Side-chain changes in a minibinder against a response regulator

An exposed strand edge poses a two-part chemical problem. Its backbone needs hydrogen-bond partners in the proper geometry, while the surrounding mix of oily and charged side chains needs matching shapes and chemistry. The target here, a response regulator, presented such an edge between helices, and the binder was a 92-residue miniprotein. Every structure and binding outcome described here was predicted by computation, and none was measured.

Target sequence: MTRLLVVDDEQDIRYLYAAELTDEGYQVDTAGSGAEASQLLLEKEYDLLLLDIQMRGESGLQLLQKVVRDRKGLPVILCTAFNCYKDDFSSWLADAYVVKSSDLTELKTEVRRVLAKHKH

Starting binder sequence: SMELKEMLLFLQAMLILINANIEDTKSEKYKKEFLELRDGVNKFYNRVKAKYDAGEKLATKEEEKELMKFLRQLDSLMERSGSPYPFEFHDN

Co-folded model of the target and the binder:
């Protein structure tokens, strides 16, 4: 079974992505910091990392450097502010509904594409 | 519009990945292409950094287009070079 790690310091984003990706049939773990993500990477094998580099502090870029150095085969999707939660109102309404689910269709498609591309 | 501080973080992530590919690429042709891309991204980074340090907050549409151009160049180069880094940018 395909296992994903979602790393984002915004809890509402982590749980939104986890719920949507679980509905697609993935096993999804979440981490709120680079340190938490690093520990999970030691404990489990993951098929894909979804990483928000805009995590407060340095932990997003530091995690990326560590993954690049130590986990060469691990696929990574970088989620950026202009395509996730760019303003406080949108993140406050993460439990809002139909409009938000359509925005995640491309994320789900990209996850499937990346997993298929890198399953060698 | 994207915030300049966010754009700087994204450019730093790109530079991390470019530098890793420079170290790992065995083809002198592709190594040269990665080095050229790094120079372009560094030059763009320095322009954005200067604006951010001057107190500007938001990227222009032209700067967003330039970022996407570099992202497409990096993605293409990693694909063509057979990069061992399965790194993807999500631009929803």
């Amino acid at each position: 079974m395909t296992r994903l790690l979602v790393v984002d310091d915004e809890q509402d984003i982590r749980y939104l992505y986890a719920a949507e990706l679980t509905d697609e049939g993935y096993q999804v773990d979440t981490a709120g910091s680079g340190a938490e993500a690093s520990q999970l990477l030691l404990e489990k094998e993951y098929d894909l990392l979804l990483l928000d580099i805009q995590m407060r502090g340095e932990s997003g870029l530091q995690l990326l450097q560590k993954v690049v150095r130590d986990r060469k085969g691990l696929p990574v999707i970088l989620c950026t502010a202009f395509n996730c939660y760019k303003d406080d109102f949108s993140s406050w309404l993460a439990d809002a509904y139909v409009v938000k689910s359509s925005d995640l269709t491309e994320l789900k498609t990209e996850v499937r594409r990346v997993l298929a591309k890198h399953k060698h | 519009s994207m915030e300049l501080k966010e754009m700087l973080l994204f450019l730093q992530a790109m530079l991390i990945l470019i530098n890793a590919n420079i170290e790992d690429t065995k083809s002198e042709k592709y190594k040269k292409e990665f080095l050229e891309l790094r120079d372009g991204v560094n030059k763009f980074y320095n322009r954005v950094k200067a604006k951010y340090d001057a107190g500007e907050k938001l990227a222009t549409k032209e700067e967003e287009k330039e970022l996407m151009k570099f992202l497409r160049q990096l993605d293409s180069l990693m694909e063509r070079s057979g990069s061992p880094y399965p790194f993807e940018f999500h631009d929803n």

In the starting model, a short binder strand at positions 87 to 90 paired with the backbone of target Val76 and Leu78. The binder's first helix lay along target Ile53, Gln54, Leu61 and Gln65, while binder Asp24 and Glu79 formed salt bridges with target Lys72 and Lys117, respectively. Each step changed the running best, initially this starting binder, and was compared with it.

Step 1. Glu88→Gln + Asn92→Tyr altered the binder's strand and tail. Glu88 had formed salt bridges with target Arg113 and Lys117 near the like-charged Glu110, and Asn92 had touched target Asn83. Computed binding stayed about level, and neither change was kept. Gln88 preserved the backbone pairing and hydrogen-bonded to target Arg113, while Tyr92 met target Tyr17 and Cys79 and added backbone hydrogen bonds. Gains at the tail may have offset the lost salt bridges.

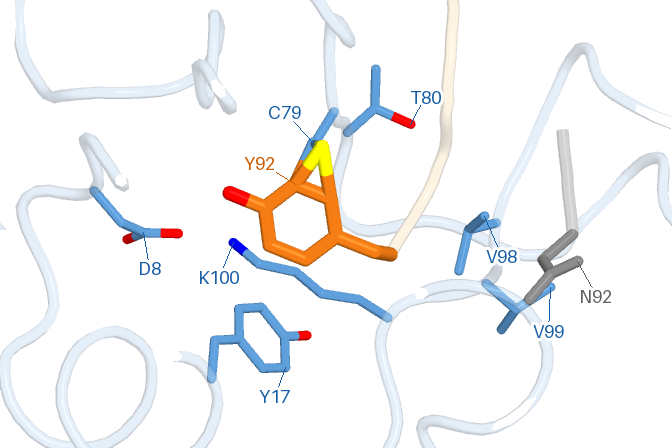
Asn92→Tyr is shown near target Tyr17, Cys79 and Thr80, with the old binder laid onto the new pose, the old side chain gray, the new one orange and target residues blue. These views use one predicted model apiece and draw its polar contacts as dashes; the text goes by what most predictions agree on, which may be fewer bonds.

Step 2. Glu6→Asp shortened a first-helix side chain that had rested against target Gln54 and Ala81. The variant was predicted to bind about as well and was set aside. The pose shifted, and Asp6 hydrogen-bonded to target Gln54 but no longer reached Ala81, plausibly an even trade.

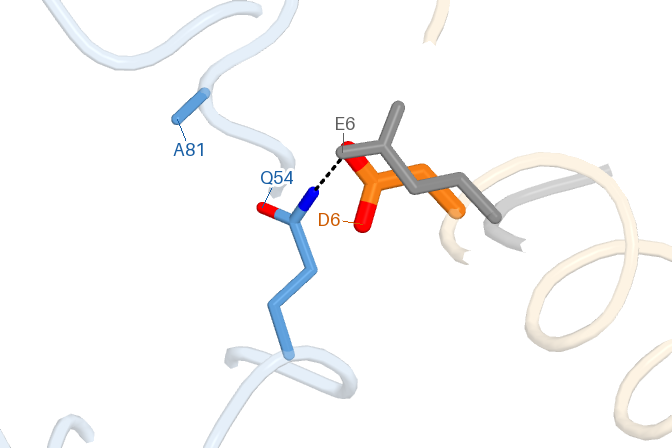
Glu6→Asp is shown beside target Gln54 and Ala81.

Step 3. Phe87→Val + Asp91→Phe replaced a strand residue lying against target Leu64 and Val76 and a tail residue that had only grazed target Phe82 and Asn83. Computed binding went up, and this became the running best. Val87 kept the ring's partners and added target Leu78, whereas Phe91 merely brushed target Asn83. Valine's branched shape suits strands and may have fitted this hydrophobic patch more neatly, although neither change was tested alone.

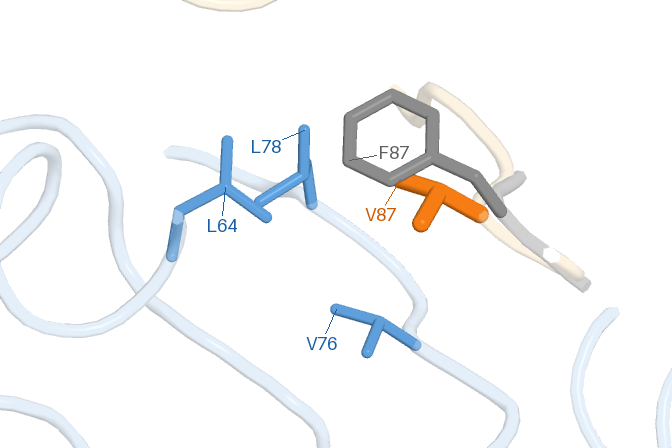
Phe87→Val is shown among target Leu64, Val76 and Leu78.

Step 4. Glu6→Ala + Phe91→Ser trimmed two side chains. Glu6 had touched target Gln54 and hydrogen-bonded to Thr80, and Phe91 had skimmed target Asn83. There was little change in computed binding, so the running best stood. Ala6 made only faint contact and Ser91 had no lasting partner, suggesting that neither old side chain had contributed much.

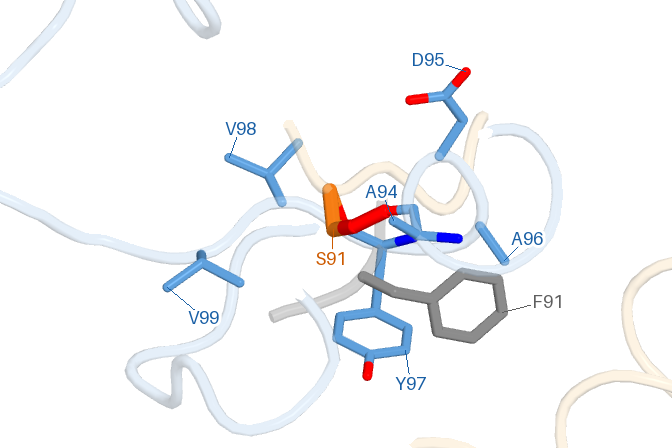
Phe91→Ser is shown with the target segment from Ala94 to Val99.

Step 5. Pro84→Gln + Phe89→Trp changed a loop residue beside target Lys72 and Gly73 and a strand residue resting on target Leu78. Predicted binding held steady, and the pair was dropped. Both new residues kept the old contacts, and binder Ala13 now met target Ile53. The hydrogen bond to target Gly73 ran through the backbone, which may explain the loop's tolerance.

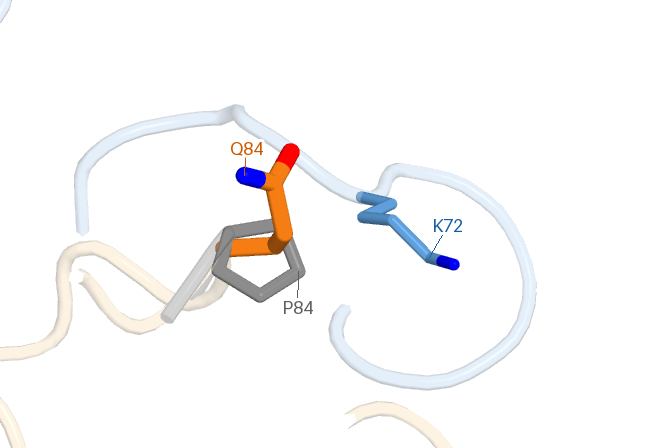
Pro84→Gln is shown next to target Lys72.

Step 6. Gln12→Met removed the amide from a first-helix residue that had leaned on target Leu61. This design was predicted to bind worse and was not kept. The binder took a different pose, with Met12 against the target's own Phe89 and Leu93. A more hydrophobic side chain may have favored a competing placement.

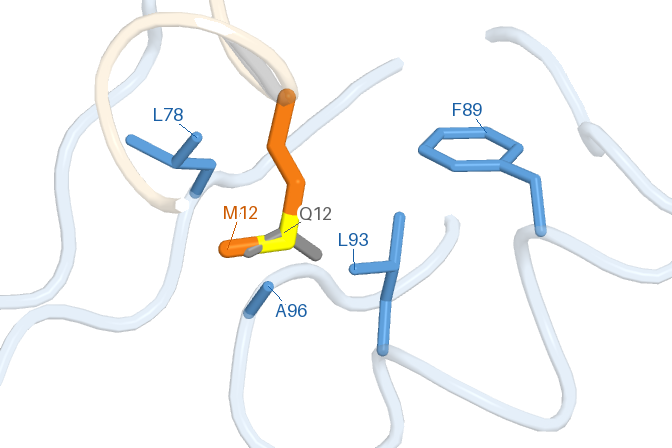
Gln12→Met is shown near target Leu78, Phe89 and Leu93, with the old binder laid onto the new pose.

Step 7. Phe10→Tyr + Asn92→Gly added a hydroxyl to a first-helix ring touching target Ile53 and Thr80, and removed a tail side chain touching target Phe82 and Asn83. Computed binding was essentially unchanged, leaving the running best in place. Tyr10 held the same partners, while Gly92 made only glancing contacts. The terminal side chain seemed dispensable.

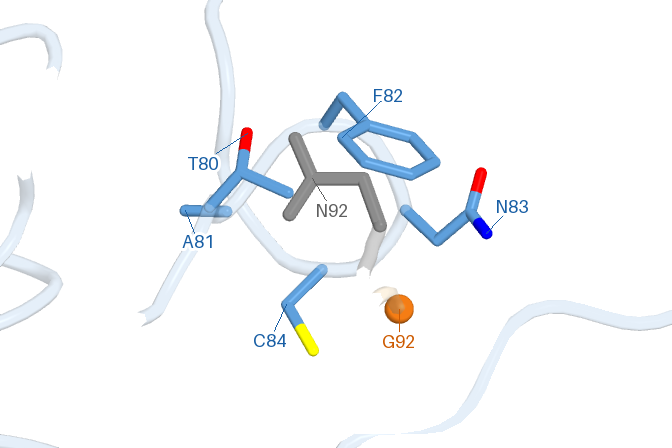
Asn92→Gly is shown beside the target segment from Thr80 to Cys84.

Step 8. Glu88→Tyr put an aromatic ring on the strand where glutamate had touched target Val114 and formed salt bridges with Arg113 and Lys117. The variant was predicted to bind better and became the running best. Tyr88 retained the backbone pairing, lay against target Val114 and His118, and hydrogen-bonded to that histidine. Covering this helix surface was probably worth more than the salt bridges, since exposed charges are already well satisfied by water.

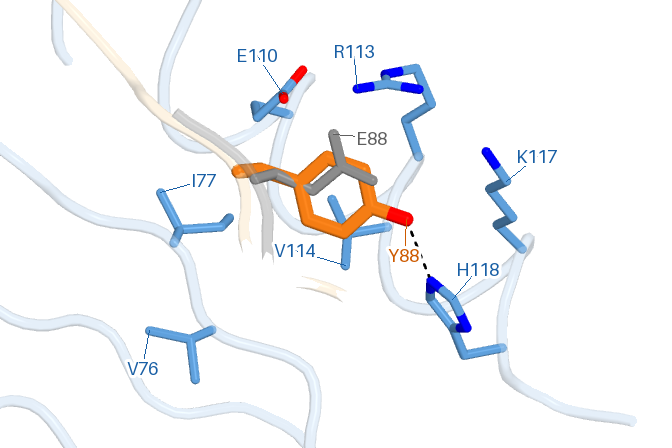
Glu88→Tyr is shown with target Arg113, Val114, Lys117 and His118.

Step 9. Gln12→Ile + Tyr85→Asn changed the helix residue on target Leu61 and a loop residue spanning target Val68 and Lys72. Computed binding went down, and both changes were discarded. Ile12 still touched target Leu61, but Asn85 reached only Val68. Losing the ring's contact with the lysine could have been responsible, as could losing the polar glutamine again.

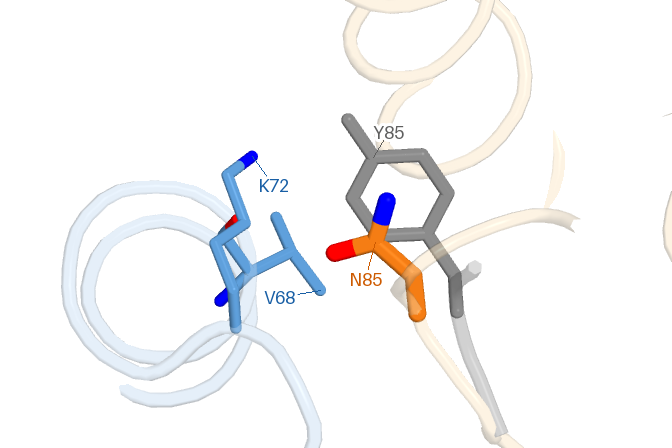
Tyr85→Asn is shown beside target Val68 and Lys72.

Step 10. Tyr88→Lys + Phe91→Asn replaced the ring on target Val114 and His118, along with a tail ring that by then rested on target Thr80 and Phe82. The pair was predicted to bind worse and was not carried forward. Lys88 kept the backbone pairing but lay against target Glu110 instead, Asn91 had no stable contact, and binder Val87 lost target Leu64. Reduced nonpolar contact was a likely cause, though either change could have contributed.

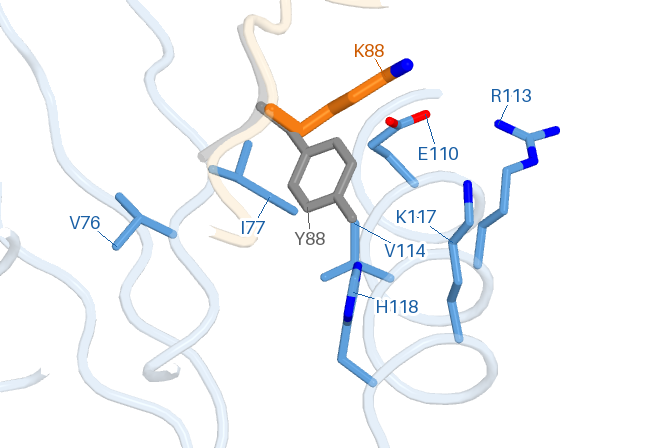
Tyr88→Lys is shown with target Glu110, Val114 and His118.

Step 11. Ala13→Phe enlarged a first-helix residue that had been just within reach of target Ile53, Leu61, Leu64 and Leu78. Computed binding hardly moved, so alanine stayed. Phe13 pressed against all of these and target Gly60, and binder His90 gained a backbone hydrogen bond to target Thr80. However, binder Leu9 lost target Gln54 and Leu61, so the added bulk apparently exchanged one set of contacts for another.

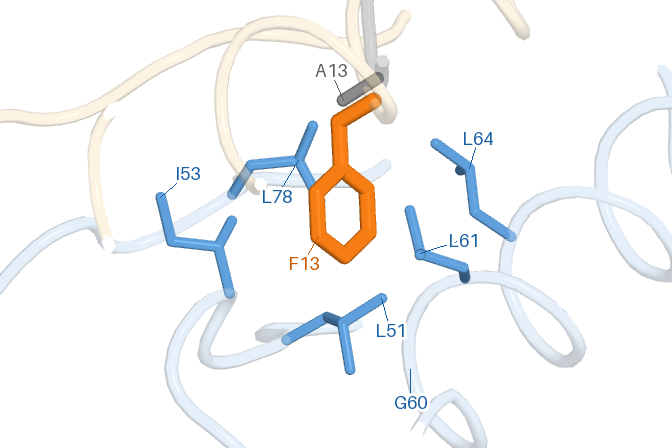
Ala13→Phe is shown among target Ile53, Leu61, Leu64 and Leu78.

Step 12. Lys61→Tyr + Val87→Tyr altered a third-helix residue with no regular target partner and the strand residue seated on target Leu64, Val76 and Leu78. Computed binding went down sharply, and the running best was retained. Tyr61 stayed off the interface, while Tyr87 left the patch and only grazed target His118. The pose shifted, costing the contacts of binder Pro84 and the salt bridge of binder Glu79. The likelier cause was that the patch could not accommodate tyrosine's hydroxyl, since phenylalanine had fitted there earlier.

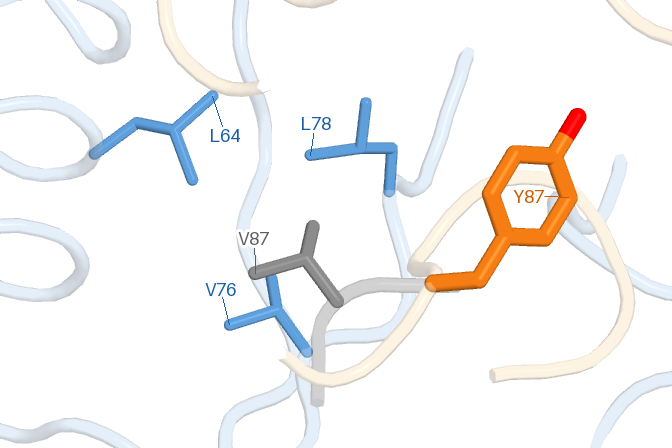
Val87→Tyr is shown with target Leu64, Val76 and Leu78.

Step 13. Tyr85→Phe took the hydroxyl off the loop ring lying across target Val68 and Lys72. The two designs were predicted to bind about equally, and tyrosine remained. Phe85 kept both partners, which suggested that the ring supplied the useful contact.

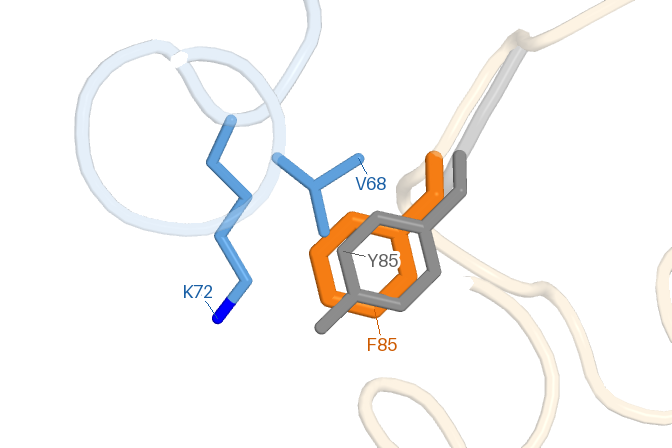
Tyr85→Phe is shown against target Val68 and Lys72.

Step 14. Val87→Gly + Phe89→Ile reduced two strand side chains, the first on target Leu64, Val76 and Leu78 and the second on Leu78. This variant was predicted to bind far worse and was dropped. Ile89 still met target Leu78, but Gly87 scarcely reached target Val76. Binder Pro86 lost its backbone hydrogen bond to target Val76, and binder Tyr88 its hydrogen bond to target His118. Glycine probably both uncovered the patch and loosened the strand, although its effect was not isolated.

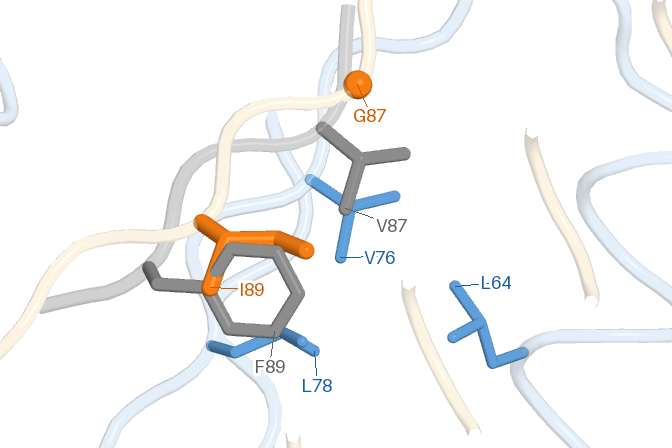
Val87→Gly + Phe89→Ile is shown with target Leu64, Val76 and Leu78.

Step 15. Tyr88→Asp placed a short acid where the ring had covered target Val114 and His118. A large fall in computed binding followed, so Tyr88 stayed. Asp88 kept the backbone pairing and formed a salt bridge with target Arg113, but lost target His118 and sat near Glu110. The salt bridge between binder Glu79 and target Lys117 also disappeared. Lost ring contact and charge repulsion probably acted together.

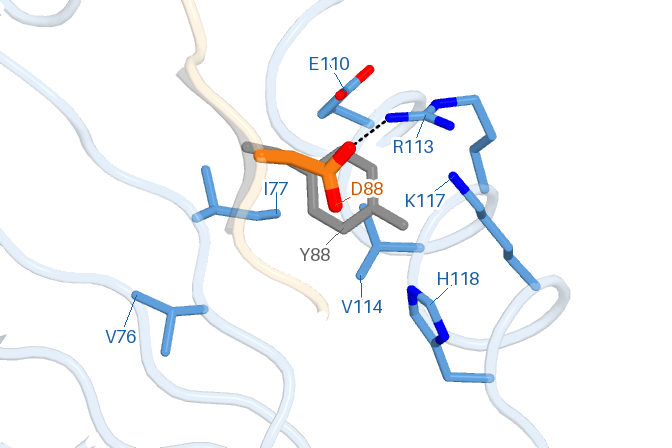
Tyr88→Asp is shown with target Glu110, Arg113, Val114 and His118.

Step 16. Asn92→Arg lengthened the terminal residue, which in the running best touched target Asp103. Computed binding remained much the same, and the change was not kept. Arg92 held that contact, reached target Ala81 and hydrogen-bonded to target Tyr17. As with tyrosine and glycine here, contacts seemed to matter little, perhaps because a chain end is mobile.

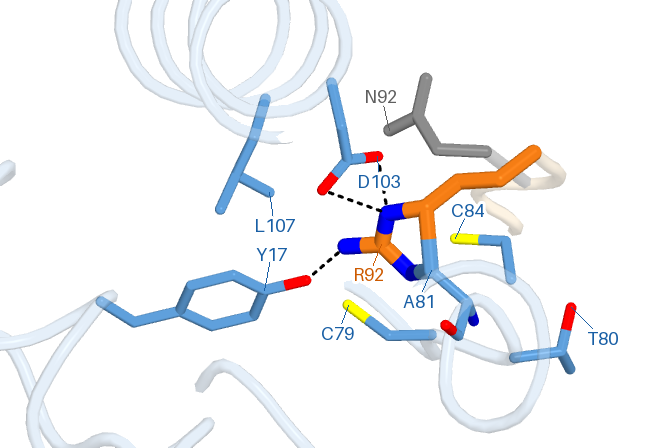
Asn92→Arg is shown near target Tyr17, Ala81 and Asp103.

Step 17. Glu6→Leu + Phe10→Thr changed neighboring turns of the first helix, where Glu6 had touched target Gln54 and Phe10 had touched target Ile53 and Thr80. Computed binding went up, and both changes were kept. Leu6 lay against target Gln54 and Thr80, while Thr10 had no persistent contact. Leucine may have taken over some of the ring's role with less bulk, but the contacts did not fully explain the gain or assign it to either change.

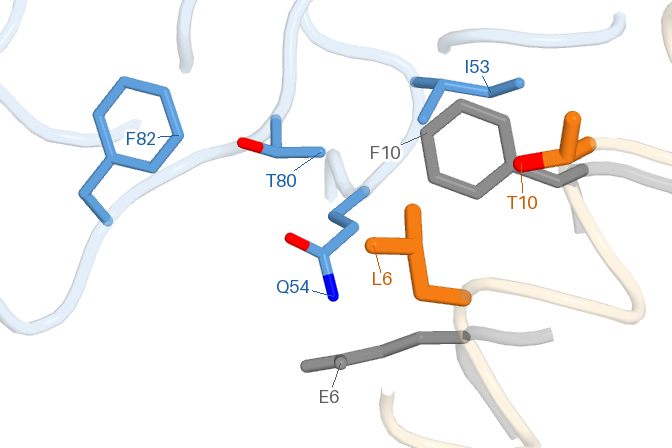
Glu6→Leu + Phe10→Thr is shown with target Ile53, Gln54, Thr80 and Phe82.

The design from step 17 was the best overall. It carried Glu6→Leu + Phe10→Thr + Phe87→Val + Glu88→Tyr + Asp91→Phe and was predicted to bind far better than the start, with a confidently modelled interface.

Final binder sequence: SMELKLMLLTLQAMLILINANIEDTKSEKYKKEFLELRDGVNKFYNRVKAKYDAGEKLATKEEEKELMKFLRQLDSLMERSGSPYPVYFHFN

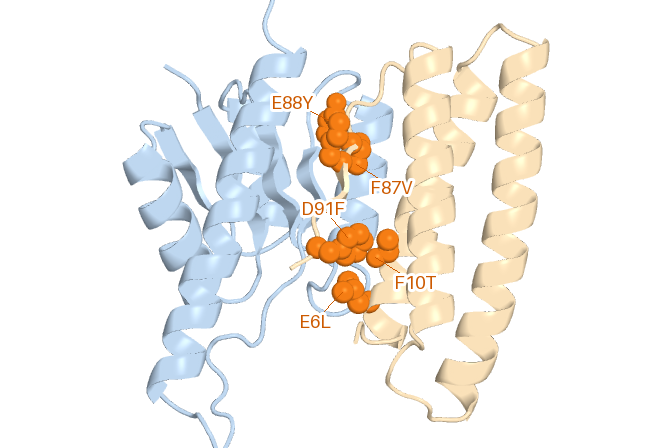
The whole final complex is shown with the target pale blue, the binder pale orange and the side chains that differ from the start as orange spheres.

The predictions favored a binder whose residues 86 to 90 paired with the backbone of target Val76 and Leu78, with well-fitted side chains on both faces of the strand. Binder position 87 did best with a compact, branched hydrophobe, valine, against target Leu64, Val76 and Leu78. Position 88 did best with tyrosine against target Val114 and His118, the only gain traced to a single change. Either tyrosine or phenylalanine served at binder position 85, and either phenylalanine or tryptophan at 89.

Along the binder's first helix, the favored arrangement combined Leu6 with Thr10 and placed Leu9, Ile16 and the polar Gln12 around target Leu61. Binder Asp24 and Glu79 supplied acidic partners for target Lys72 and Lys117. The predictions disfavored aspartate at binder position 88 and methionine at 12. They also disfavored paired changes that included glycine or tyrosine at 87, lysine at 88, or isoleucine at 12 with asparagine at 85. Extra contacts from larger side chains at 13 or 92 brought no predicted benefit.